# Nanobody variants against an XRE-family transcriptional regulator

Our target was a transcriptional regulator with an XRE-family HTH domain, from Hyphomicrobiales.

Target sequence: MSDTKKAPNDVDRHVGTRIRMRRTMLGMSQEKLGEALGITFQQVQKYEKGTNRVSASRLQQISTTLGVTIDYFYAGAEAATAGAGGFAEGAAAPYEADILTGESLKLLRSFNKIRDARVRRKLAELAAAIAGSSDE

Starting nanobody, numbered sequentially along the chain: QVQLVESGGGLVQAGGSLRLSCAASGYTSSINVMGWYRQAPGKERELVAGIIIISGLTYYADSVKGRFTISRDNAKNTVYLQMNSLKPEDTAVYYCAAELRGSYLKLYWGQGTQVTVSS

The two are predicted to dock like this:
């Protein structure tokens, strides 16, 4: 019997990342999401990390609670599942998205408040330039 | 583009009540989420309450749960924040926010309304 490692698969981690992104964008805590779903915040944490697979019925409940469609949680996952090796191998982005910090999320929320798309683009270009120059 | 206009702020003694209103115009059929945030001097803007328009589901910050109620007029694009049992710690500029369907990463903001709770 093989049960030594129940590592989350790439789709479970992707869904969890999308849940966390939506919840934090709304400003909702894990405790609040748990209250809205009738589950503990520890269960919310497990869903967001992808260590627990979210059942279809639970994901529908989460989608209603967070005001998104089911498709929101799978955006980008088709590329991950269809080319799972390529996306996971070439990007590593899905699991690193699970470690977004409070500072990064605050920056993203502030960035999204900028109404002028040209200003957003220039800010993104500035951040990239700073990140590149700091490698020296 | 959506416009949000807050009203109902003012000065009130601790223990008192206020009701804030936020009227939305422009792209109102696309509004997916509406909510209230607040920012006290020297502090970051924080969630107070939100409502998911299609389901009517509401959510609150722990600091206001049981004292504040968000509601929506079904016939209008207006949300309300009923604030009861006000405390001096509730003193802040209160901002209405809205999200349009399909733009899940962008919030539109009103200009804010001052709420001051004196002890």
């Amino acid at each position: 019997m093989s049960d030594t490692k129940k590592a989350p698969n790439d789709v479970d981690r992707h869904v969890g990342t999308r849940i966390r992104m939506r919840r934090t964008m709304l400003g909702m805590s894990q405790e609040k999401l748990g209250e809205a779903l009738g589950i503990t915040f520890q269960q919310v944490q497990k869903y967001e990390k992808g260590t627990n697979r979210v059942s279809a019925s639970r994901l529908q409940q989460i989608s209603t609670t967070l005001g998104v469609t089911i498709d929101y949680f799978y955006a980008g996952a088709e590329a991950a599942t269809a080319g799972a090796g390529g996306f996971a191998e070439g990007a590593a982005a899905p699991y690193e998205a699970d470690i977004l910090t409070g500072e990064s999320l605050k920056l993203l929320r502030s960035f999204n408040k900028i109404r002028d798309a040209r200003v957003r683009r220039k800010l993104a270009e500035l951040a990239a330039a700073i990140a590149g120059s700091s490698d020296e | 583009q959506v416009q949000l206009v807050e009203s109902g702020g003012g000065l009130v003694q601790a223990g008192g009540s206020l009701r804030l209103s936020c009227a939305a115009s422009g792209y109102t059929s696309s509004i997916n989420v509406m909510g209230w945030y607040r920012q006290a001097p020297g502090k970051e803007r924080e969630l107070v309450a939100g409502i998911i328009i299609i389901s009517g589901l509401t959510y609150y910050a722990d600091s206001v749960k049981g004292r504040f109620t968000i509601s929506r007029d079904n016939a209008k694009n207006t949300v309300y924040l009923q604030m009861n049992s006000l405390k001096p710690e509730d003193t802040a500029v209160y901002y209405c926010a809205a999200e349009l369907r399909g733009s899940y990463l962008k919030l539109y903001w009103g200009q804010g309304t001052q709420v001051t709770v004196s002890s």

Nothing here was measured in a lab: every structure was computed, and every effect was judged from those predictions.

## 1. Position 57 in CDR2

When we introduced L to V at position 57 of the binder, the predicted complex with the target was tighter. The leucine had only grazed the target's T65, whereas the valine packed against A36, on a target helix. The binder also shifted its pose, so that its L105 met the target's I99 and its Y104 stopped packing on the target's R22.

Valine is shorter than leucine and branches close to the backbone, which may have let CDR2 settle against a small residue like alanine. With the whole pose moving, though, the gain need not have been local. This variant became the current lead.

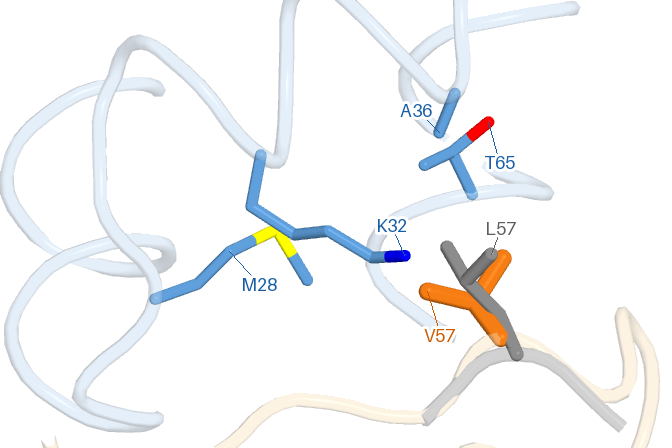
L to V at position 57 near target M28, K32, A36 and T65, with the old binder laid onto the new pose, the old side chain gray, the new one orange and target residues blue. The close-ups each come from a single predicted structure, whose polar contacts are dashed; the text counts only contacts that most of the models share.

## 2. Positions 32 and 106

With N to T at position 32 and K to L at position 106 introduced, the predicted affinity for the target rose. In CDR1, N32 had packed on the target's G67 and hydrogen-bonded to its backbone. Threonine lost that bond and just brushed G67 and R22. In CDR3, K106 had made no lasting contact, and leucine lightly touched the target's N112 and R120. The pose moved again, parting binder L105 from target I99.

Those contacts hardly explain a gain. Removing a positive charge near a target arginine may have helped, but the two mutations arrived together. Both went into the current lead.

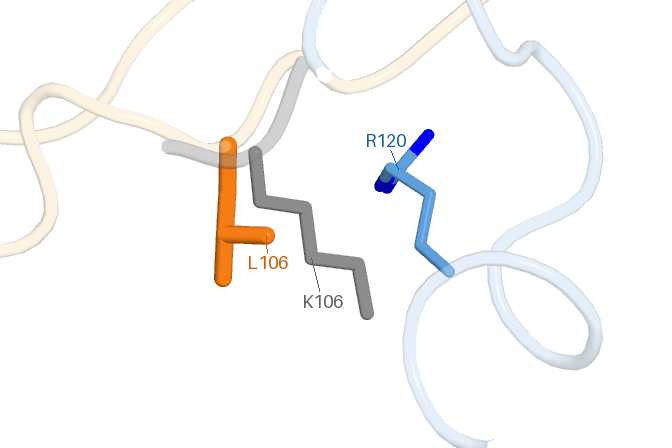
K to L at position 106 near target R120, with the old binder laid onto the new pose.

## 3. Positions 59 and 104

Y to W at position 59, together with Y to F at position 104, had essentially no effect on predicted binding. In CDR2, Y59 had lain against the target's L26, G27 and M28. Tryptophan kept the packing on L26 and M28 and added a hydrogen bond to the L26 backbone. In CDR3, Y104 had packed on the target's V68 and Y72, while phenylalanine packed on M21 and Y72. Elsewhere, binder V57, L106 and W109 picked up target T65, R120 and K113, respectively.

Both mutations preserved an aromatic ring against largely nonpolar surface, which probably explains why the pair was tolerated. The added contacts brought no net benefit, and the current lead stayed as it was.

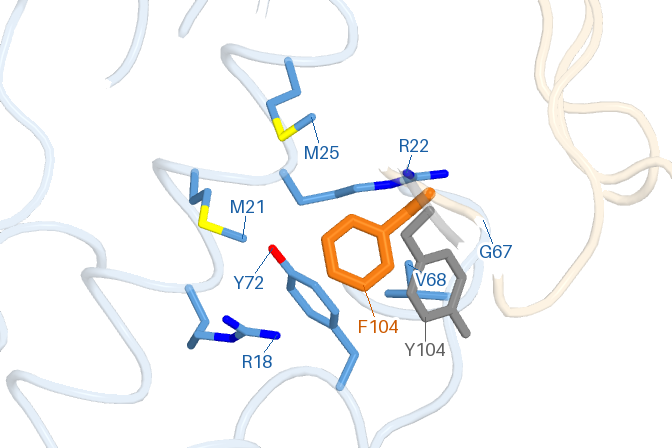
Y to F at position 104 among target R18, M21, R22, M25, G67, V68 and Y72.

## 4. Positions 55 and 59

Within the binder, S to L at position 55 and Y to S at position 59 sharply decreased the predicted affinity. No reliable pose emerged, so we could reason only from what these CDR2 residues had been doing before.

S55 had packed on the target's T64 and hydrogen-bonded to its backbone, and leucine is bulkier and has no hydroxyl to offer. Y59 had covered the target's L26, G27 and M28, a stretch far too broad for serine. Either loss could have been enough, and we kept neither mutation.

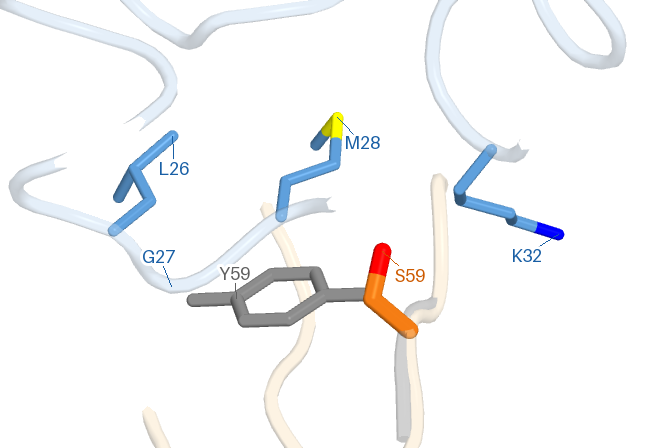
Y to S at position 59 near target L26, G27, M28 and K32, with the variant laid onto the earlier design's pose.

## 5. Positions 57 and 104

The complex with the binder bearing V to Y at position 57 and Y to R at position 104 was predicted to be far looser than with the current lead. Here too, the binder found no convincing placement.

A tyrosine may have been too large for the spot where valine met the target's A36. Arginine, meanwhile, replaced the ring that had packed on the target's V68 and Y72, and would have brought a positive charge close to its R22. We could not separate those possibilities, and the variant was dropped.

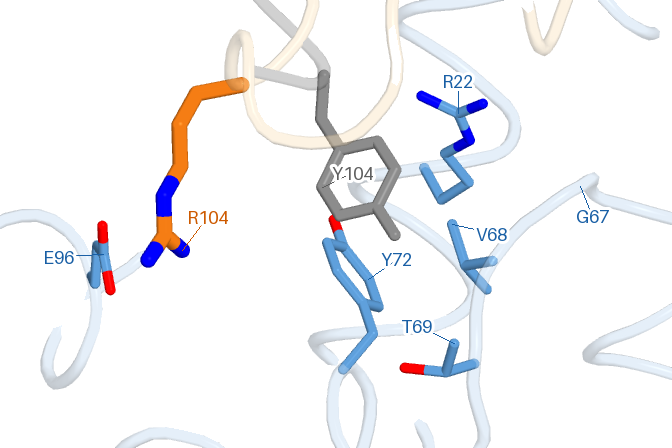
Y to R at position 104 near target R22, G67, V68, T69, Y72 and E96, with the variant laid onto the earlier design's pose.

## 6. Positions 57 and 58

When V to L at position 57 and T to S at position 58 were introduced, the modelled complex was weaker. Leucine still packed on the target's A36 and now reached M28 and K32 as well. Position 58 kept its hydrogen bond to the target's K32, as you might expect for a bond made through the binder's backbone. Over in CDR3, Y104 traded target V68 for M21.

So leucine touched more of the target, yet the design fared worse. That agreed with the earlier preference for valine, although losing the threonine's methyl group may also have mattered. The current lead was unchanged.

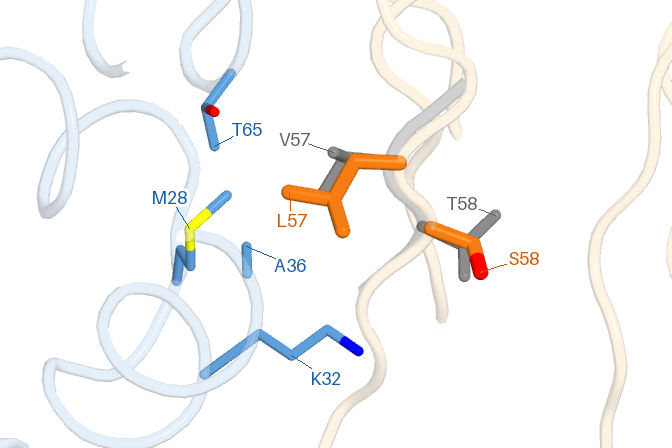
V to L at position 57 and T to S at position 58 near target M28, K32, A36 and T65.

## 7. Position 103 in CDR3

With S to Y at position 103 introduced, the predicted affinity held about steady. Neither residue made a persistent contact with the target. Although it sat right beside the binder's Y104, this position apparently had room for a large ring and nothing useful for it to pack against. We kept the serine.

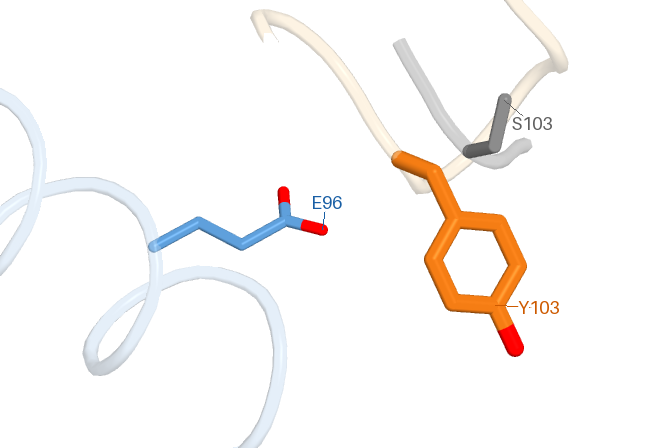
S to Y at position 103, shown with target E96.

## 8. Positions 57 and 106

V to L at position 57, combined with L to K at position 106, greatly weakened predicted binding. The variant had no dependable pose. It gave up the valine that packed on the target's A36, and put a positive charge back where leucine had skimmed the target's N112 and R120.

Notice that this was simply the starting nanobody with threonine at position 32. That threonine evidently could not sustain the improvement alone, which pointed to V57, L106 or both. They stayed in the current lead.

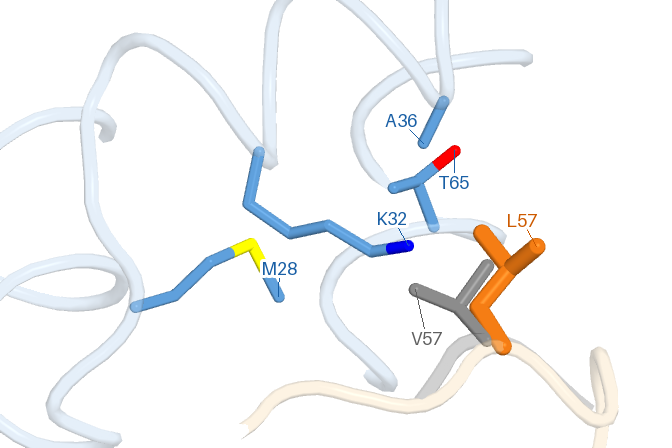
V to L at position 57 near target M28, K32, A36 and T65, with the variant laid onto the earlier design's pose.

## 9. Positions 32 and 105

Within the binder, T to N at position 32 and L to G at position 105 increased the computed affinity. The restored asparagine regained its hydrogen bond to the backbone of the target's G67. In CDR3, L105 had packed on the target's M25 and L108, whereas glycine made only glancing contact with R22 and M25. Next door, binder Y104 gained a hydrogen bond to the backbone of target T69.

Glycine allows backbone angles that other residues resist, so it may have helped the tyrosine seat itself. The recovered bond in CDR1 was an equally plausible source of the gain. Both mutations joined the current lead.

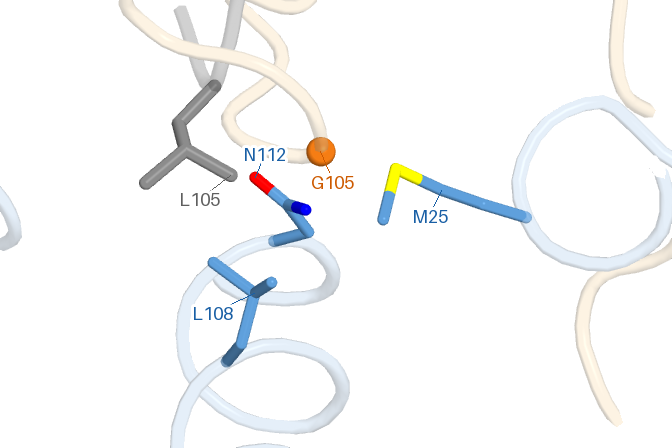
L to G at position 105 near target M25, L108 and N112.

## 10. Position 33 in CDR1

The binder bearing V to L at position 33 was predicted to form a looser complex than the current lead. Valine had packed on the target's L26, but the larger leucine scarcely reached it, and the pose shifted. Both side chains are hydrophobic, so the difference was probably one of shape, with the compact valine fitting better against that helix. V33 stayed.

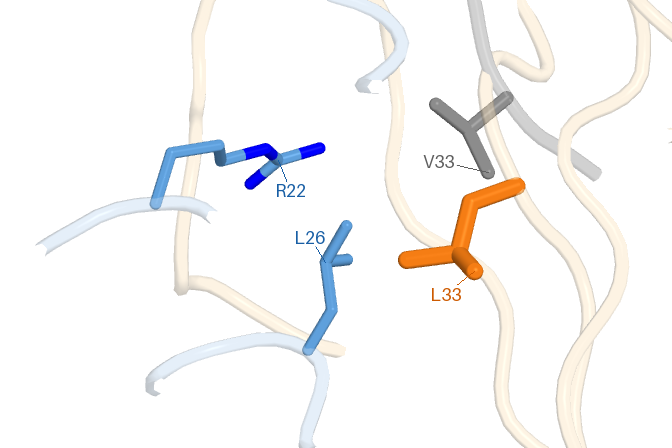
V to L at position 33 near target R22 and L26.

## 11. Positions 32 and 104

When N to I at position 32 and Y to K at position 104 were introduced, the predicted complex was much weaker. Isoleucine, having no polar group in its side chain, lost the hydrogen bond to the target's G67 and only brushed G67 and R22. Y104 had packed on the target's R22, V68 and Y72 and bonded to the T69 backbone, and lysine held none of these contacts.

A flexible, positive side chain seemed a poor substitute for a ring lying against an arginine. Still, two sites were disturbed at once, so we could not apportion the loss. Neither mutation was kept.

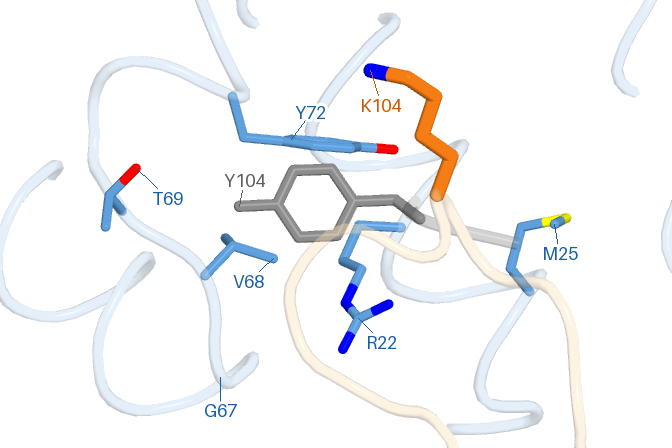
Y to K at position 104 among target R22, M25, G67, V68, T69 and Y72.

## 12. Position 107 in CDR3

With L to E at position 107 introduced, the predicted affinity fell steeply. Neither the leucine in the current lead nor the glutamate held a steady contact with the target. Elsewhere, binder Y104 lost its packing on target R22, and framework Y37 gained a hydrogen bond to the backbone of target L26.

The contacts did not account for so large a drop. Perhaps the leucine supported the shape of CDR3 in a way that a charged residue could not. We retained L107.

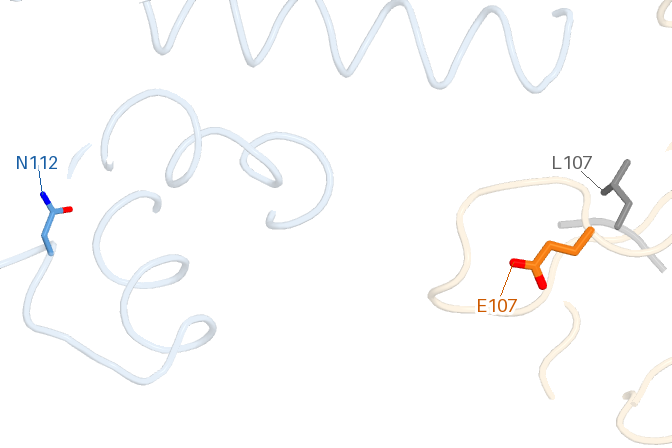
L to E at position 107, shown with target N112.

## 13. Positions 55 and 106

S to D at position 55, with L to I at position 106, severely weakened predicted binding and left no trustworthy pose. Serine's hydroxyl can donate a hydrogen bond, whereas a charged aspartate cannot, so the link to the backbone of the target's T64 may have been lost. L106 had no stable target contact in the current lead, though a branch nearer the backbone could have altered CDR3.

Both replacements of S55 had fared badly, but each came with a second mutation, so the case for serine remained suggestive. We discarded the variant.

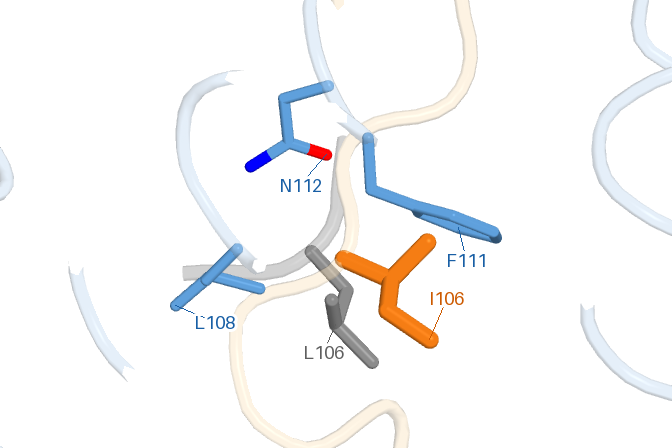
L to I at position 106 near target L108, F111 and N112, with the variant laid onto the earlier design's pose.

## 14. Position 32 in CDR1

Within the binder, N to Q at position 32 decreased the predicted affinity. Glutamine carries the same amide one carbon farther out, yet it lost the hydrogen bond to the target's G67 and merely grazed G67 and R22. Binder Y104 also came away from target R22. New contacts from binder L106 to target F111, and from the backbone of binder L107 to target R120, did not compensate.

Asparagine seemed to have the right reach for that bond, although the earlier threonine lead showed that a design could manage without it. N32 remained.

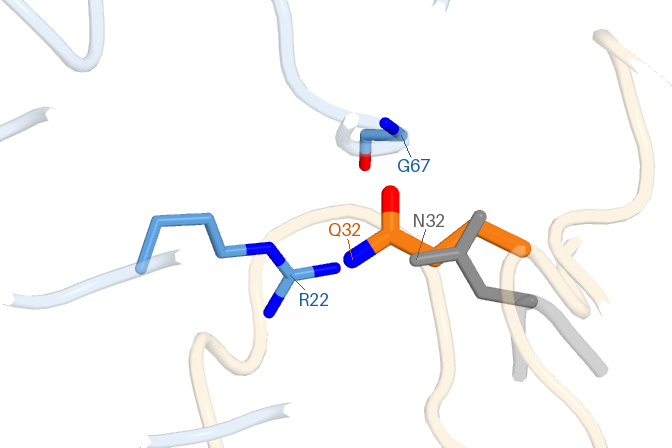
N to Q at position 32 near target R22 and G67.

## 15. Position 104 in CDR3

The complex with the binder bearing Y to S at position 104 was predicted to be far looser than with the current lead. Serine only skimmed the target's M25. The packing on target R22, V68 and Y72 was gone, as was the hydrogen bond to T69.

This mutation came alone, so it showed directly how much the prediction depended on that side chain. A hydroxyl without the ring was not enough, while phenylalanine had been tolerated in an earlier pair, suggesting that the ring mattered most. We kept the tyrosine.

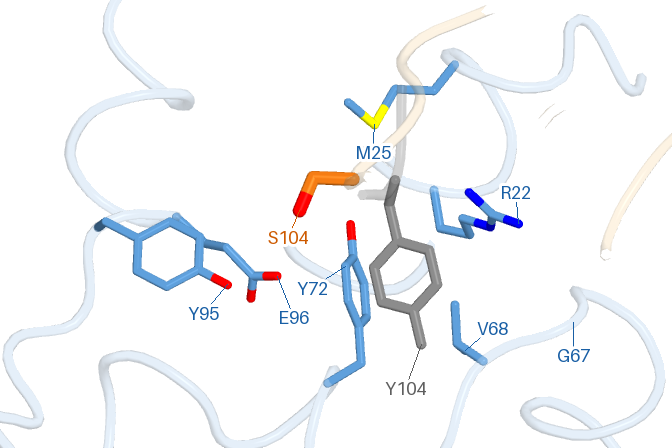
Y to S at position 104 among target R22, M25, G67, V68, Y72, Y95 and E96.

## What this target wanted from a binder

The best design overall was variant 9: QVQLVESGGGLVQAGGSLRLSCAASGYTSSINVMGWYRQAPGKERELVAGIIIISGVTYYADSVKGRFTISRDNAKNTVYLQMNSLKPEDTAVYYCAAELRGSYGLLYWGQGTQVTVSS

It differed from the start by L to V at position 57, L to G at position 105 and K to L at position 106. Its predicted binding was far better than the starting nanobody's, with moderate confidence in the modelled interface.

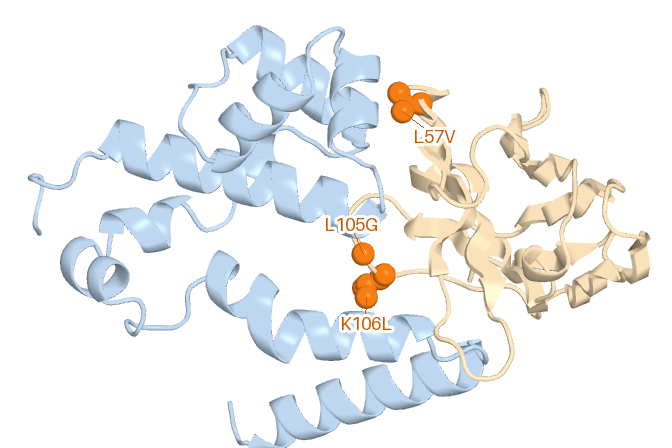
The whole final complex, with the target pale blue, the binder pale orange and side chains that differ from the start as orange spheres.

The predictions favored nonpolar cover for the target's L26, G27 and M28, supplied by binder V33, L47, I52 and Y59, with I52 also reaching target L66. They favored compact valines at binder positions 33 and 57, the latter against target A36, and aromatic rings at 59 and especially 104, where tyrosine lay against target R22, V68 and Y72.

Around that packing, they favored short polar side chains that reached the target's backbone: binder N32 to G67 and, less certainly, binder S55 to T64. Binder T58 bonded through its backbone to target K32, and binder E99, which we never varied, formed a salt bridge with target R22. In CDR3, glycine at 105 and leucine at 106 belonged to the favored combination, though neither was tested alone.

The predictions argued against larger residues at binder positions 33 and 57, glutamine at 32, a small or positive residue at 104, and glutamate at 107. Extra contacts were no guarantee of a gain, and the favored design was the one whose side chains appeared to match the size and shape of their sites.